# Substitutions in a nanobody designed against a Pedobacter RNA-binding protein

The starting design was a 119-residue nanobody (VHH), modelled against an RNP-1 like RNA-binding protein from Pedobacter. The target sequence may be just one domain of that protein.

Target: MSIKLFVAGLPHNMTEIELLELFSNHVLVHELNIVKEGTRSLCYGFVQVQNQAFAQRAIDALNGKLIDNRKLVVRLANEKNPARTY

Starting nanobody: QVQLVESGGGLVQAGGSLRLSCAASGYTSSIYAEGWYRQAPGKERELVAGISIRTGNTYYADSVKGRFTISRDNAKNTVYLQMNSLKPEDTAVYYCAATIFTDRIRLYWGQGTQVTVSS

Here is the predicted structure of the unmutated complex.
């Protein structure tokens, strides 16, 4: 059963390939997307990994990391309204 | 468009070693990461080890840390799993997997190779 992570604080120009490469240093990615409005990134997305242990490994490695002066947020996706959790 | 073929499984006594190979063919430039999974009877398939293609960075399940080593020969598009100090609980079907990006991210699987560790 796969586990879904919420990822935010992405640089405006980060591509799905770049996000995939970032996560692939720590976990094997099952699925990934960056949320967009048209062609414009909303600077957040979702990453699916195998189980909770690998989800925690990704969080430990990446949450709070500075990328292009933006603090990356990586956490378990557990809300129906992720924008409410700032 | 990508095929993964495993080899190297077999029967081995506890304390022994095996090396698994996974040869990739087809559109291998679309592969971003590879890994080995295993599935024992009655259990979910679990990631054992993974490797990032671009950086070569590796990671392991806690249960195999210090005993298993993943490596990749980029010229041959082949990933290896060196399994040392094998235990009966390592008995499983081992699957090679690759994260592929074409129009979206997908995980591709090989057919699997049986590893059996006897006491």
């Amino acid at each position: 059963m796969s586990i879904k992570l919420f990822v935010a604080g992405l640089p405006h120009n980060m591509t799905e390939i770049e996000l995939l490469e970032l996560f692939s240093n720590h976990v094997l990615v099952h699925e990934l997307n960056i949320v967009k409005e048209g062609t414009r990134s909303l600077c957040y997305g979702f990453v699916q990994v195998q189980n909770q242990a690998f989800a925690q490994r990704a969080i430990d490695a990446l949450n709070g990391k500075l990328i292009d002066n933006r603090k990356l947020v990586v956490r378990l996706a557990n809300e129906k309204n992720p924008a409410r959790t700032y | 468009q990508v095929q993964l073929v495993e080899s190297g499984g077999g029967l081995v006594q506890a304390g022994g070693s095996l090396r698994l190979s996974c040869a990739a063919s087809g559109y291998t430039s679309s592969i971003y990461a590879e890994g080995w999974y295993r599935q024992a009877p009655g259990k979910e398939r679990e990631l054992v080890a993974g490797i990032s293609i671009r950086t070569g960075n590796t990671y392991y399940a806690d249960s195999v840390k210090g005993r298993f080593t993943i490596s990749r020969d980029n010229a041959k598009n082949t990933v290896y799993l060196q399994m040392n100090s094998l235990k009966p609980e390592d008995t499983a079907v081992y699957y090679c997997a690759a994260t592929i990006f074409t129009d979206r991210i997908r995980l591709y699987w090989g057919q699997g190779t049986q590893v059996t560790v006897s006491s």

Numbering runs sequentially along each chain, without an antibody scheme. The structures and outcomes here are all model predictions, so experiments could tell a different story.

The nanobody lay across a target helix and the loop and strand that follow it. The binder's Y32 in CDR1 and F101 in CDR3 rested on target I17 and L20. In CDR2, binder R54 formed a salt bridge with target E21, while binder T55, N57 and Y59 gathered around target N25, with Y59 reaching on to the backbone of V27 and L28. The binder's CDR3 residues T99, I105 and L107 covered target L20 and the stretch from V29 to L32. Its framework took part too, with Y37, R45 and L47 meeting a patch made of target L28, H30, Q50 and F54.

Each round made one substitution in the running best, which at first was the starting design.

## Round 1: A33L

The predicted binding call for A33L was a large loss. The binder's A33, in CDR1, had only grazed target S24, and with leucine there the model found no convincing way to seat the nanobody. A likely reading is that the gap had little room for more than a methyl group. Alanine stayed.

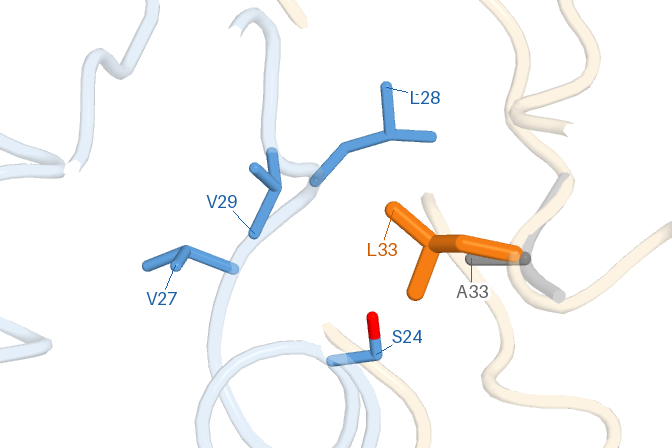
A33L laid onto the earlier pose near target S24, V27, L28 and V29, with the old side chain gray, the new one orange and target residues blue. Here and below, any dashes link polar atoms that lie close in one sampled model; the text counts only contacts that most of the models share.

## Round 2: S52Y

In silico, the S52Y variant's affinity was on par with the running best. The CDR2 serine had brushed target S24 and N25. Tyrosine reached target L20, S24 and L28 and hydrogen bonded to the V29 backbone, but the pose shifted. The binder gained hydrogen bonds to the target backbone at S24 and L32, while its T55 let go of target N25 and its Y32 left E21. The gains and losses apparently cancelled, and serine stayed.

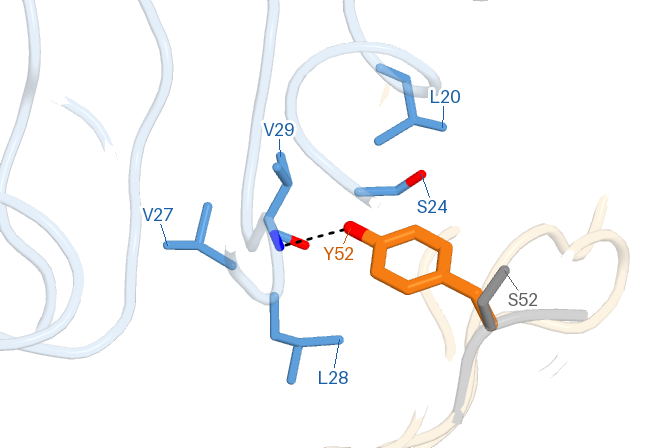
S52Y, with the old binder laid onto the new pose, near target L20, S24, V27, L28 and V29.

## Round 3: A33G

Between the running best and the A33G variant, the better predicted binder was the variant. Glycine traded alanine's faint contact with target S24 for an equally faint one with L28. Elsewhere, binder Y59 picked up target F54 and binder T99 settled against target V29. Removing the methyl group may have let the surrounding residues fit more closely, which would agree with leucine's result. A33G was carried forward.

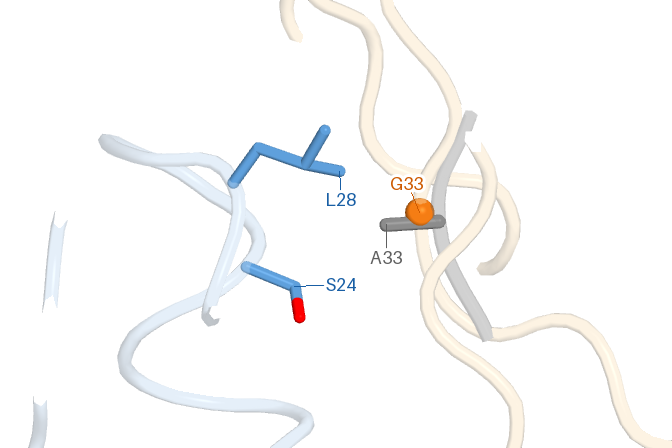
A33G beside target S24 and L28.

## Round 4: E34D

Computationally, the binder carrying E34D bound less well than the running best. Both acids at this CDR1 position made only marginal contact with target L28. With aspartate, though, binder Y37 stopped packing against target H30 and binder S52 lost a hydrogen bond to target N25. The charge was the same, so the shorter side chain may have acted indirectly, through the binder's own shape. Glutamate stayed.

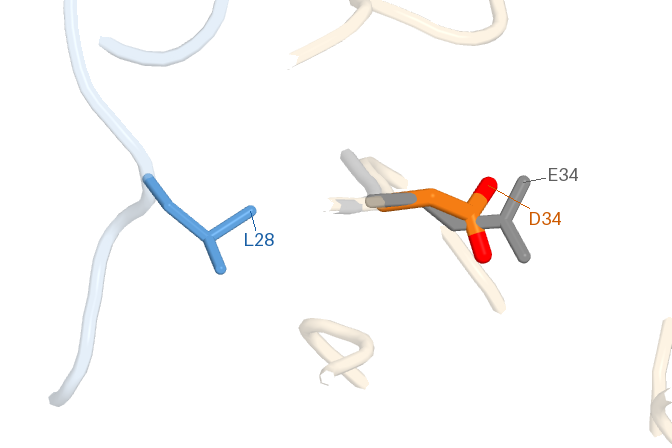
E34D beside target L28.

## Round 5: G33R

Introducing G33R was predicted to lower binding sharply. Glycine had sat just within reach of target L28, whereas the arginine variant produced no reliable pose. A long, charged side chain presumably could not fit where even alanine had done less well than glycine. G33 was retained.

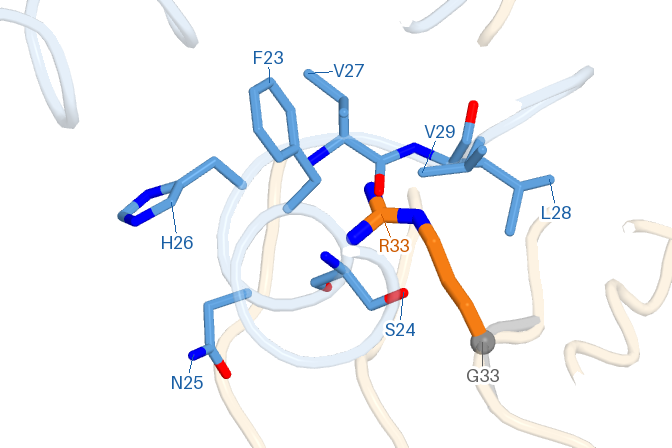
G33R laid onto the earlier pose, with target residues F23 through V29.

## Round 6: Y32L

With Y32L introduced, the binder's modelled affinity fell steeply. This CDR1 tyrosine had lain across I17, L20 and E21 on the target helix. The leucine variant could not be placed with confidence, leaving no new contacts to compare. Hydrophobicity alone did not seem to be enough, perhaps because a broad ring with a polar tip suits a surface that is partly greasy and partly acidic. Tyrosine stayed.

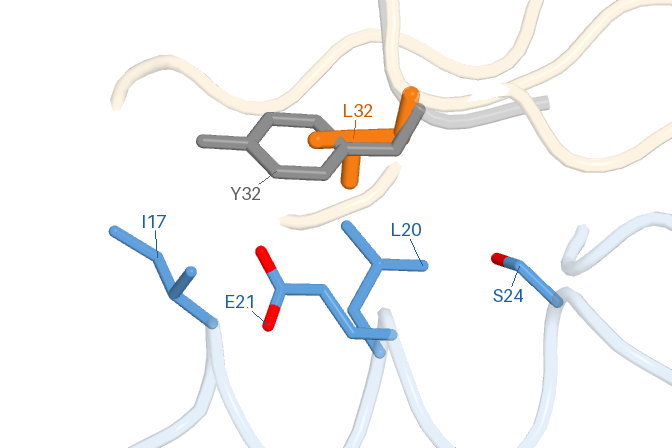
Y32L laid onto the earlier pose near target I17, L20, E21 and S24.

## Round 7: S52N

The computed binding call for S52N was essentially no change. Asparagine preserved serine's hydrogen bond to target N25 and moved its packing from N25 to S24. Binder L107 gained a backbone hydrogen bond to target H30, but binder Y32, T55 and Y59 lost contact with target E21, N25 and F54, respectively. As with tyrosine, the interface seemed to absorb the change by exchanging contacts. Serine was kept.

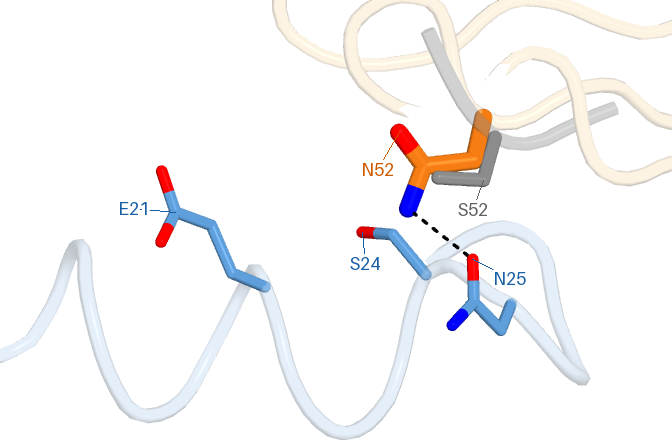
S52N beside target E21, S24 and N25.

## Round 8: G35L

In silico, the G35L variant's affinity dropped far below that of the running best. The glycine, at the end of CDR1, had hardly touched target L28. Leucine packed against it directly, but the pose moved. Although binder L107 gained a backbone bond to target H30, binder R45 lost its backbone bond to target Q50, and binder Y32 and Y37 lost packing on target E21 and H30. Filling this space probably pushed the partners out of register. Glycine stayed.

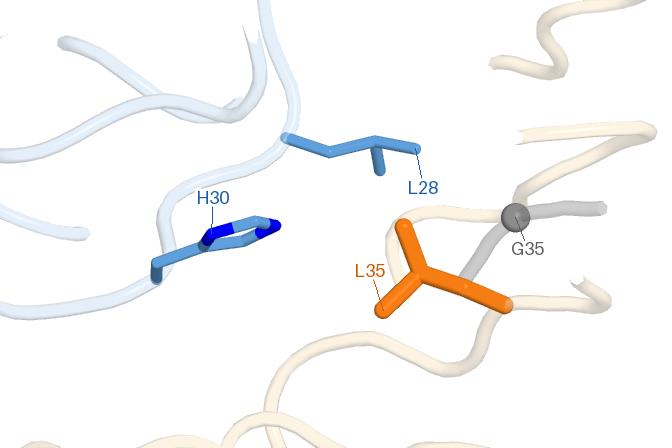
G35L beside target L28 and H30.

## Round 9: G35N

Of the running best and the G35N variant, the running best was predicted to bind far better. Asparagine made no more of target L28 than glycine had. Binder Y37 came off L28, and the binder's R45 and Y32 again lost their contacts with target Q50 and E21. New contacts from binder Y59 and I105 did not compensate. Since a polar and a nonpolar replacement both fared badly, size was the likelier problem. G35 remained.

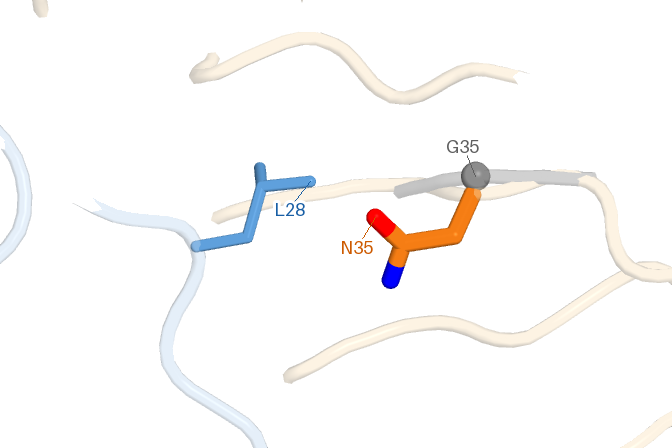
G35N, with the old binder laid onto the new pose, beside target L28.

## Round 10: Y59V

Computationally, the binder carrying Y59V compared very unfavorably with the running best. The CDR2 tyrosine had packed against target N25, H26, V27 and F54 and hydrogen bonded to the backbone of V27 and L28. Valine reached only H26 and F54, and binder S52 also lost its bond to target N25. Valine has neither tyrosine's length nor its hydroxyl, which plausibly left the target loop poorly anchored. Tyrosine stayed.

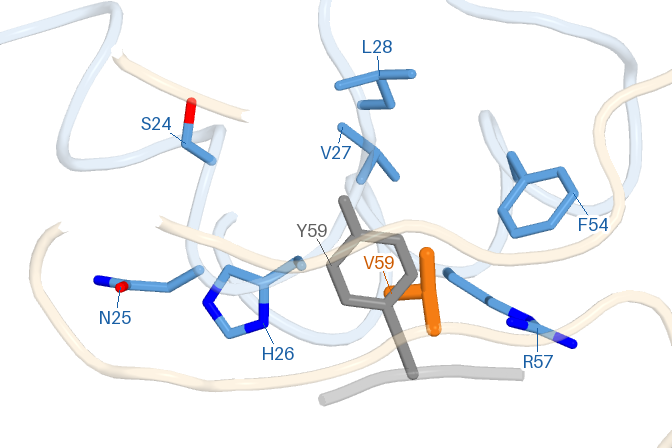
Y59V beside target S24 through L28, F54 and R57.

## Round 11: I105L

Introducing I105L was predicted to leave binding about where it was. In CDR3, isoleucine had rested on target L20 and L32. Leucine kept L20 but exchanged L32 for V29 and E31, while binder T99 and L107 lost packing on target V29 and L28. The two isomers seemed to be comparable ways of covering this largely nonpolar patch, and isoleucine was retained.

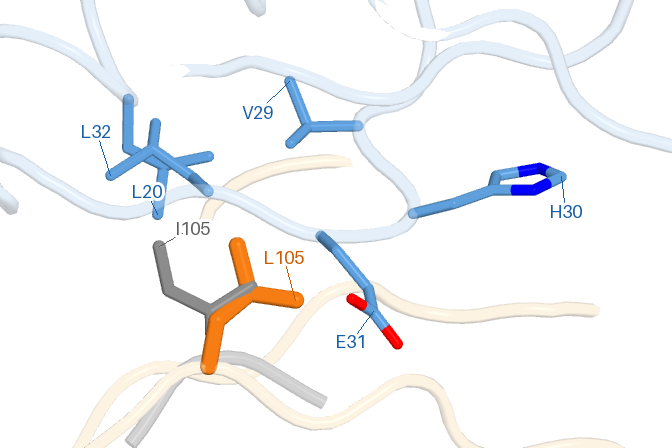
I105L beside target L20 and V29 through L32.

## Round 12: T99I

With T99I introduced, predicted affinity fell. The CDR3 threonine had packed on target L20 and V29 and hydrogen bonded to the V29 backbone. Isoleucine touched V29 and H30 but gave up L20 and that bond. Other CDR3 residues gained contacts, yet binder S52 and T55 both lost their hydrogen bonds to target N25. An exposed backbone group needs a polar partner, so threonine's hydroxyl was probably worth more than extra hydrocarbon. T99 stayed.

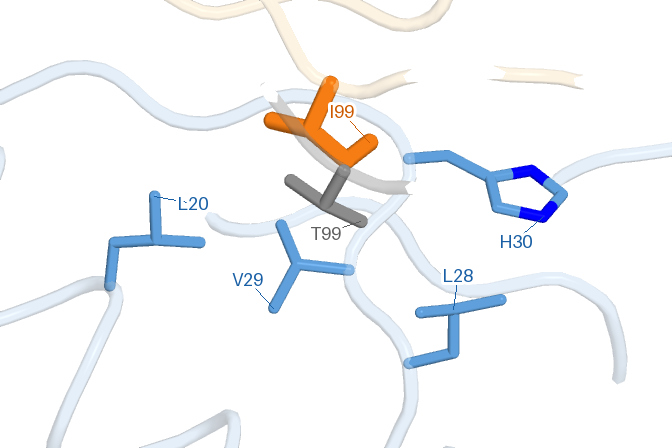
T99I beside target L20, L28, V29 and H30.

## Round 13: Y59L

The modelled binding call for Y59L was a large loss. Leucine kept tyrosine's packing on target V27 and F54, but not its contacts with N25 and H26 or its hydrogen bonds to the loop backbone. Binder S52 and T55 also loosened their hold on target N25. Its greater length did not solve valine's problem, which suggested a need for the ring, the hydroxyl or both. Y59 was kept.

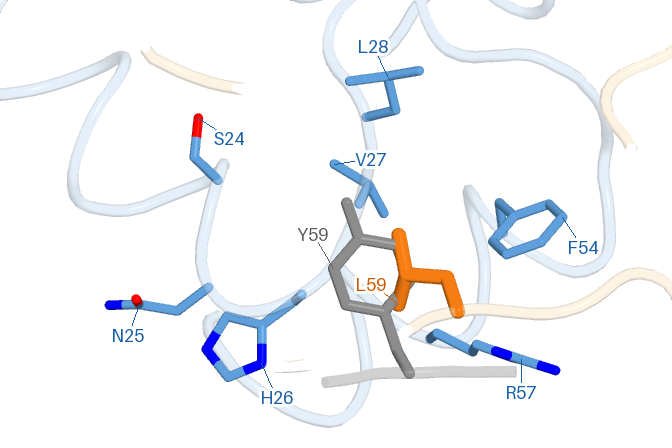
Y59L beside target S24 through L28, F54 and R57.

## Round 14: I105V

In silico, the I105V variant's affinity improved over the running best. Valine kept isoleucine's contacts with target L20 and L32 and added E31, with no changes noted elsewhere. Leucine had also reached E31 without helping, so that contact alone was an unlikely explanation. A smaller side chain may simply have fitted more comfortably while still covering L32. I105V joined A33G in the running best.

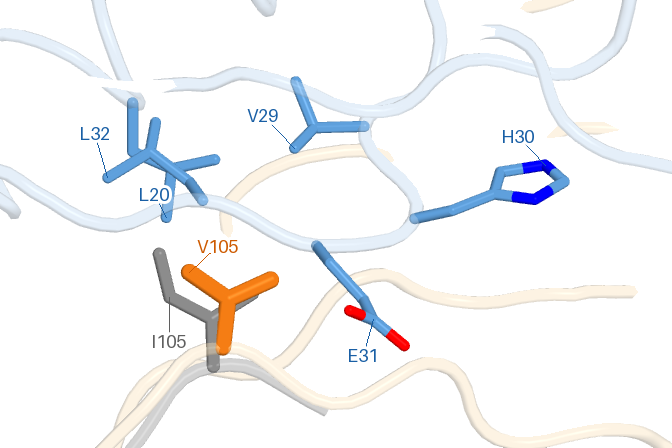
I105V beside target L20 and V29 through L32.

## Round 15: G35T

Between the running best and the G35T variant, the running best was by far the stronger predicted binder. Glycine had skimmed target L28, and with threonine no trustworthy pose emerged. Even this modest, branched side chain seemed too much for the position, in line with leucine and asparagine. Glycine stayed.

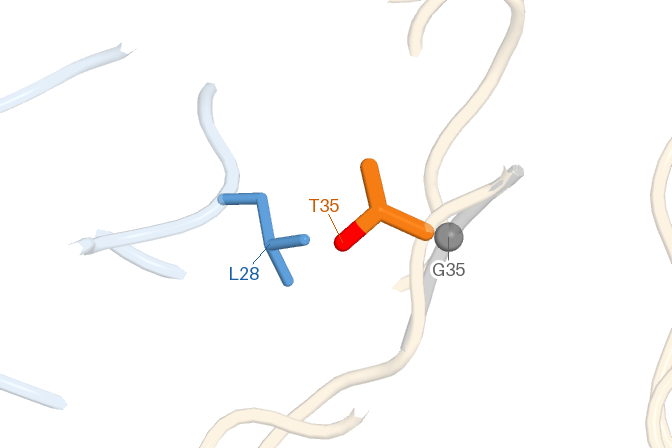
G35T laid onto the earlier pose beside target L28.

## Round 16: F101A

Computationally, the binder carrying F101A bound better than the running best. The CDR3 phenylalanine had packed against target E16, I17 and L20, whereas alanine only brushed I17 and L20. Meanwhile, binder L107 gained a backbone-to-backbone hydrogen bond with target H30. Removing the ring may have let CDR3 settle against the target strand, though that bond had also appeared in poorer variants and cannot be the whole explanation. F101A was carried forward.

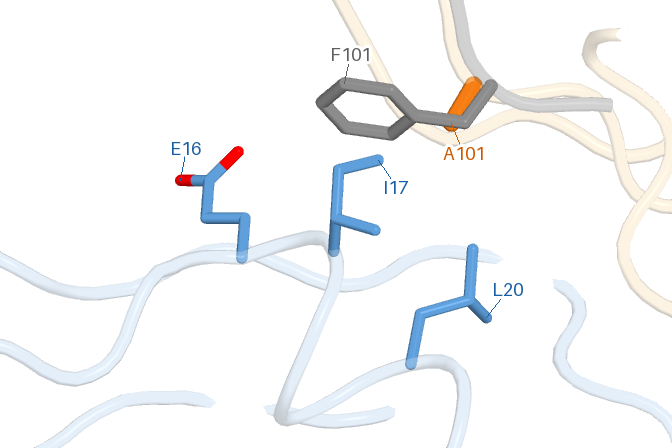
F101A beside target E16, I17 and L20.

## Round 17: E34D

Introducing E34D into the updated running best was predicted to lower binding. As before, both glutamate and aspartate scarcely touched target L28, but this time nothing changed elsewhere in the interface. The contacts did not explain the decline, which also cast doubt on whether those lost in round 4 had caused that one. E34 was retained.

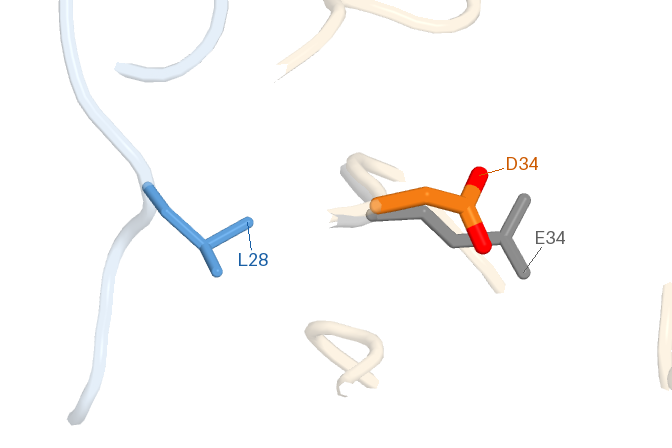
E34D beside target L28.

## Round 18: N57A

With N57A introduced, the binder's computed affinity held roughly steady. In the running best, this CDR2 asparagine packed against target N25 without the backbone hydrogen bond it had made in the starting design. Alanine maintained the packing, so the amide appeared to contribute little. With no clear gain, asparagine stayed.

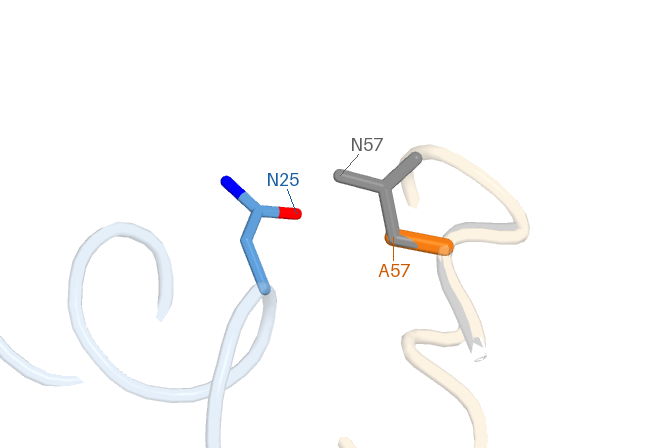
N57A beside target N25.

## Round 19: Y59V

The predicted binding call for Y59V on this background was a loss, though a milder one than in round 10. Tyrosine had covered target N25 through L28 and bonded to the backbone of V27 and L28. Valine again met only target H26 and F54. A new contact between binder S52 and target S24 apparently could not replace that grip on the loop, and tyrosine stayed.

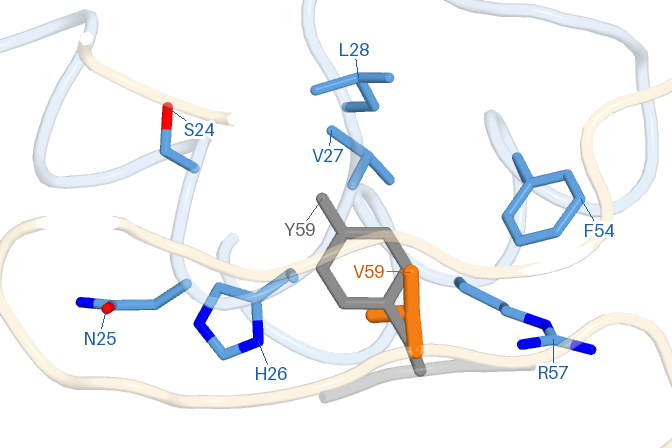
Y59V beside target S24 through L28, F54 and R57.

## The overall best design

The best design carried A33G, I105V and F101A, each of which made a side chain smaller. It was predicted to bind far better than the starting nanobody, and its interface was modelled with confidence.

Final nanobody: QVQLVESGGGLVQAGGSLRLSCAASGYTSSIYGEGWYRQAPGKERELVAGISIRTGNTYYADSVKGRFTISRDNAKNTVYLQMNSLKPEDTAVYYCAATIATDRVRLYWGQGTQVTVSS

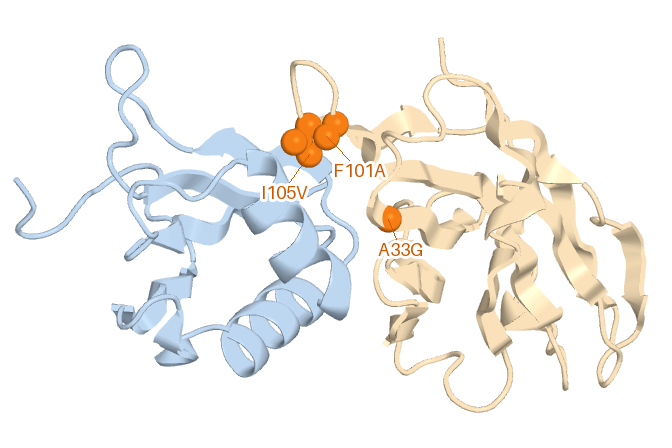
The whole final complex, with the target pale blue, the binder pale orange and the side chains that differ from the start shown as orange spheres.

## What this target wants from a binder

The predictions favored tyrosines at binder positions 32 and 59, the first lying across target I17, L20 and E21 and the second gripping the N25 to L28 loop and its backbone. Threonine at binder 99 supplied a small polar partner for the target's V29 backbone. Aliphatic replacements lowered predicted binding at all three positions. The binder's R54 salt bridge to target E21, its T55 bond to N25, its L107 pairing with H30 and its framework contacts around L28, Q50 and F54 also featured in the final model, but those residues were never varied.

Between these anchors, the predictions favored leaving room. That meant glycine at binder 33 and 35 near target L28, alanine over phenylalanine at 101, and valine over isoleucine at 105 against target L20 and L32. Binder 52 and 57 tolerated the replacements tried, while 34 preferred glutamate to aspartate for reasons the contacts left unclear. Above all, the predictions argued against adding bulk at binder 33 or 35 and against giving up either tyrosine.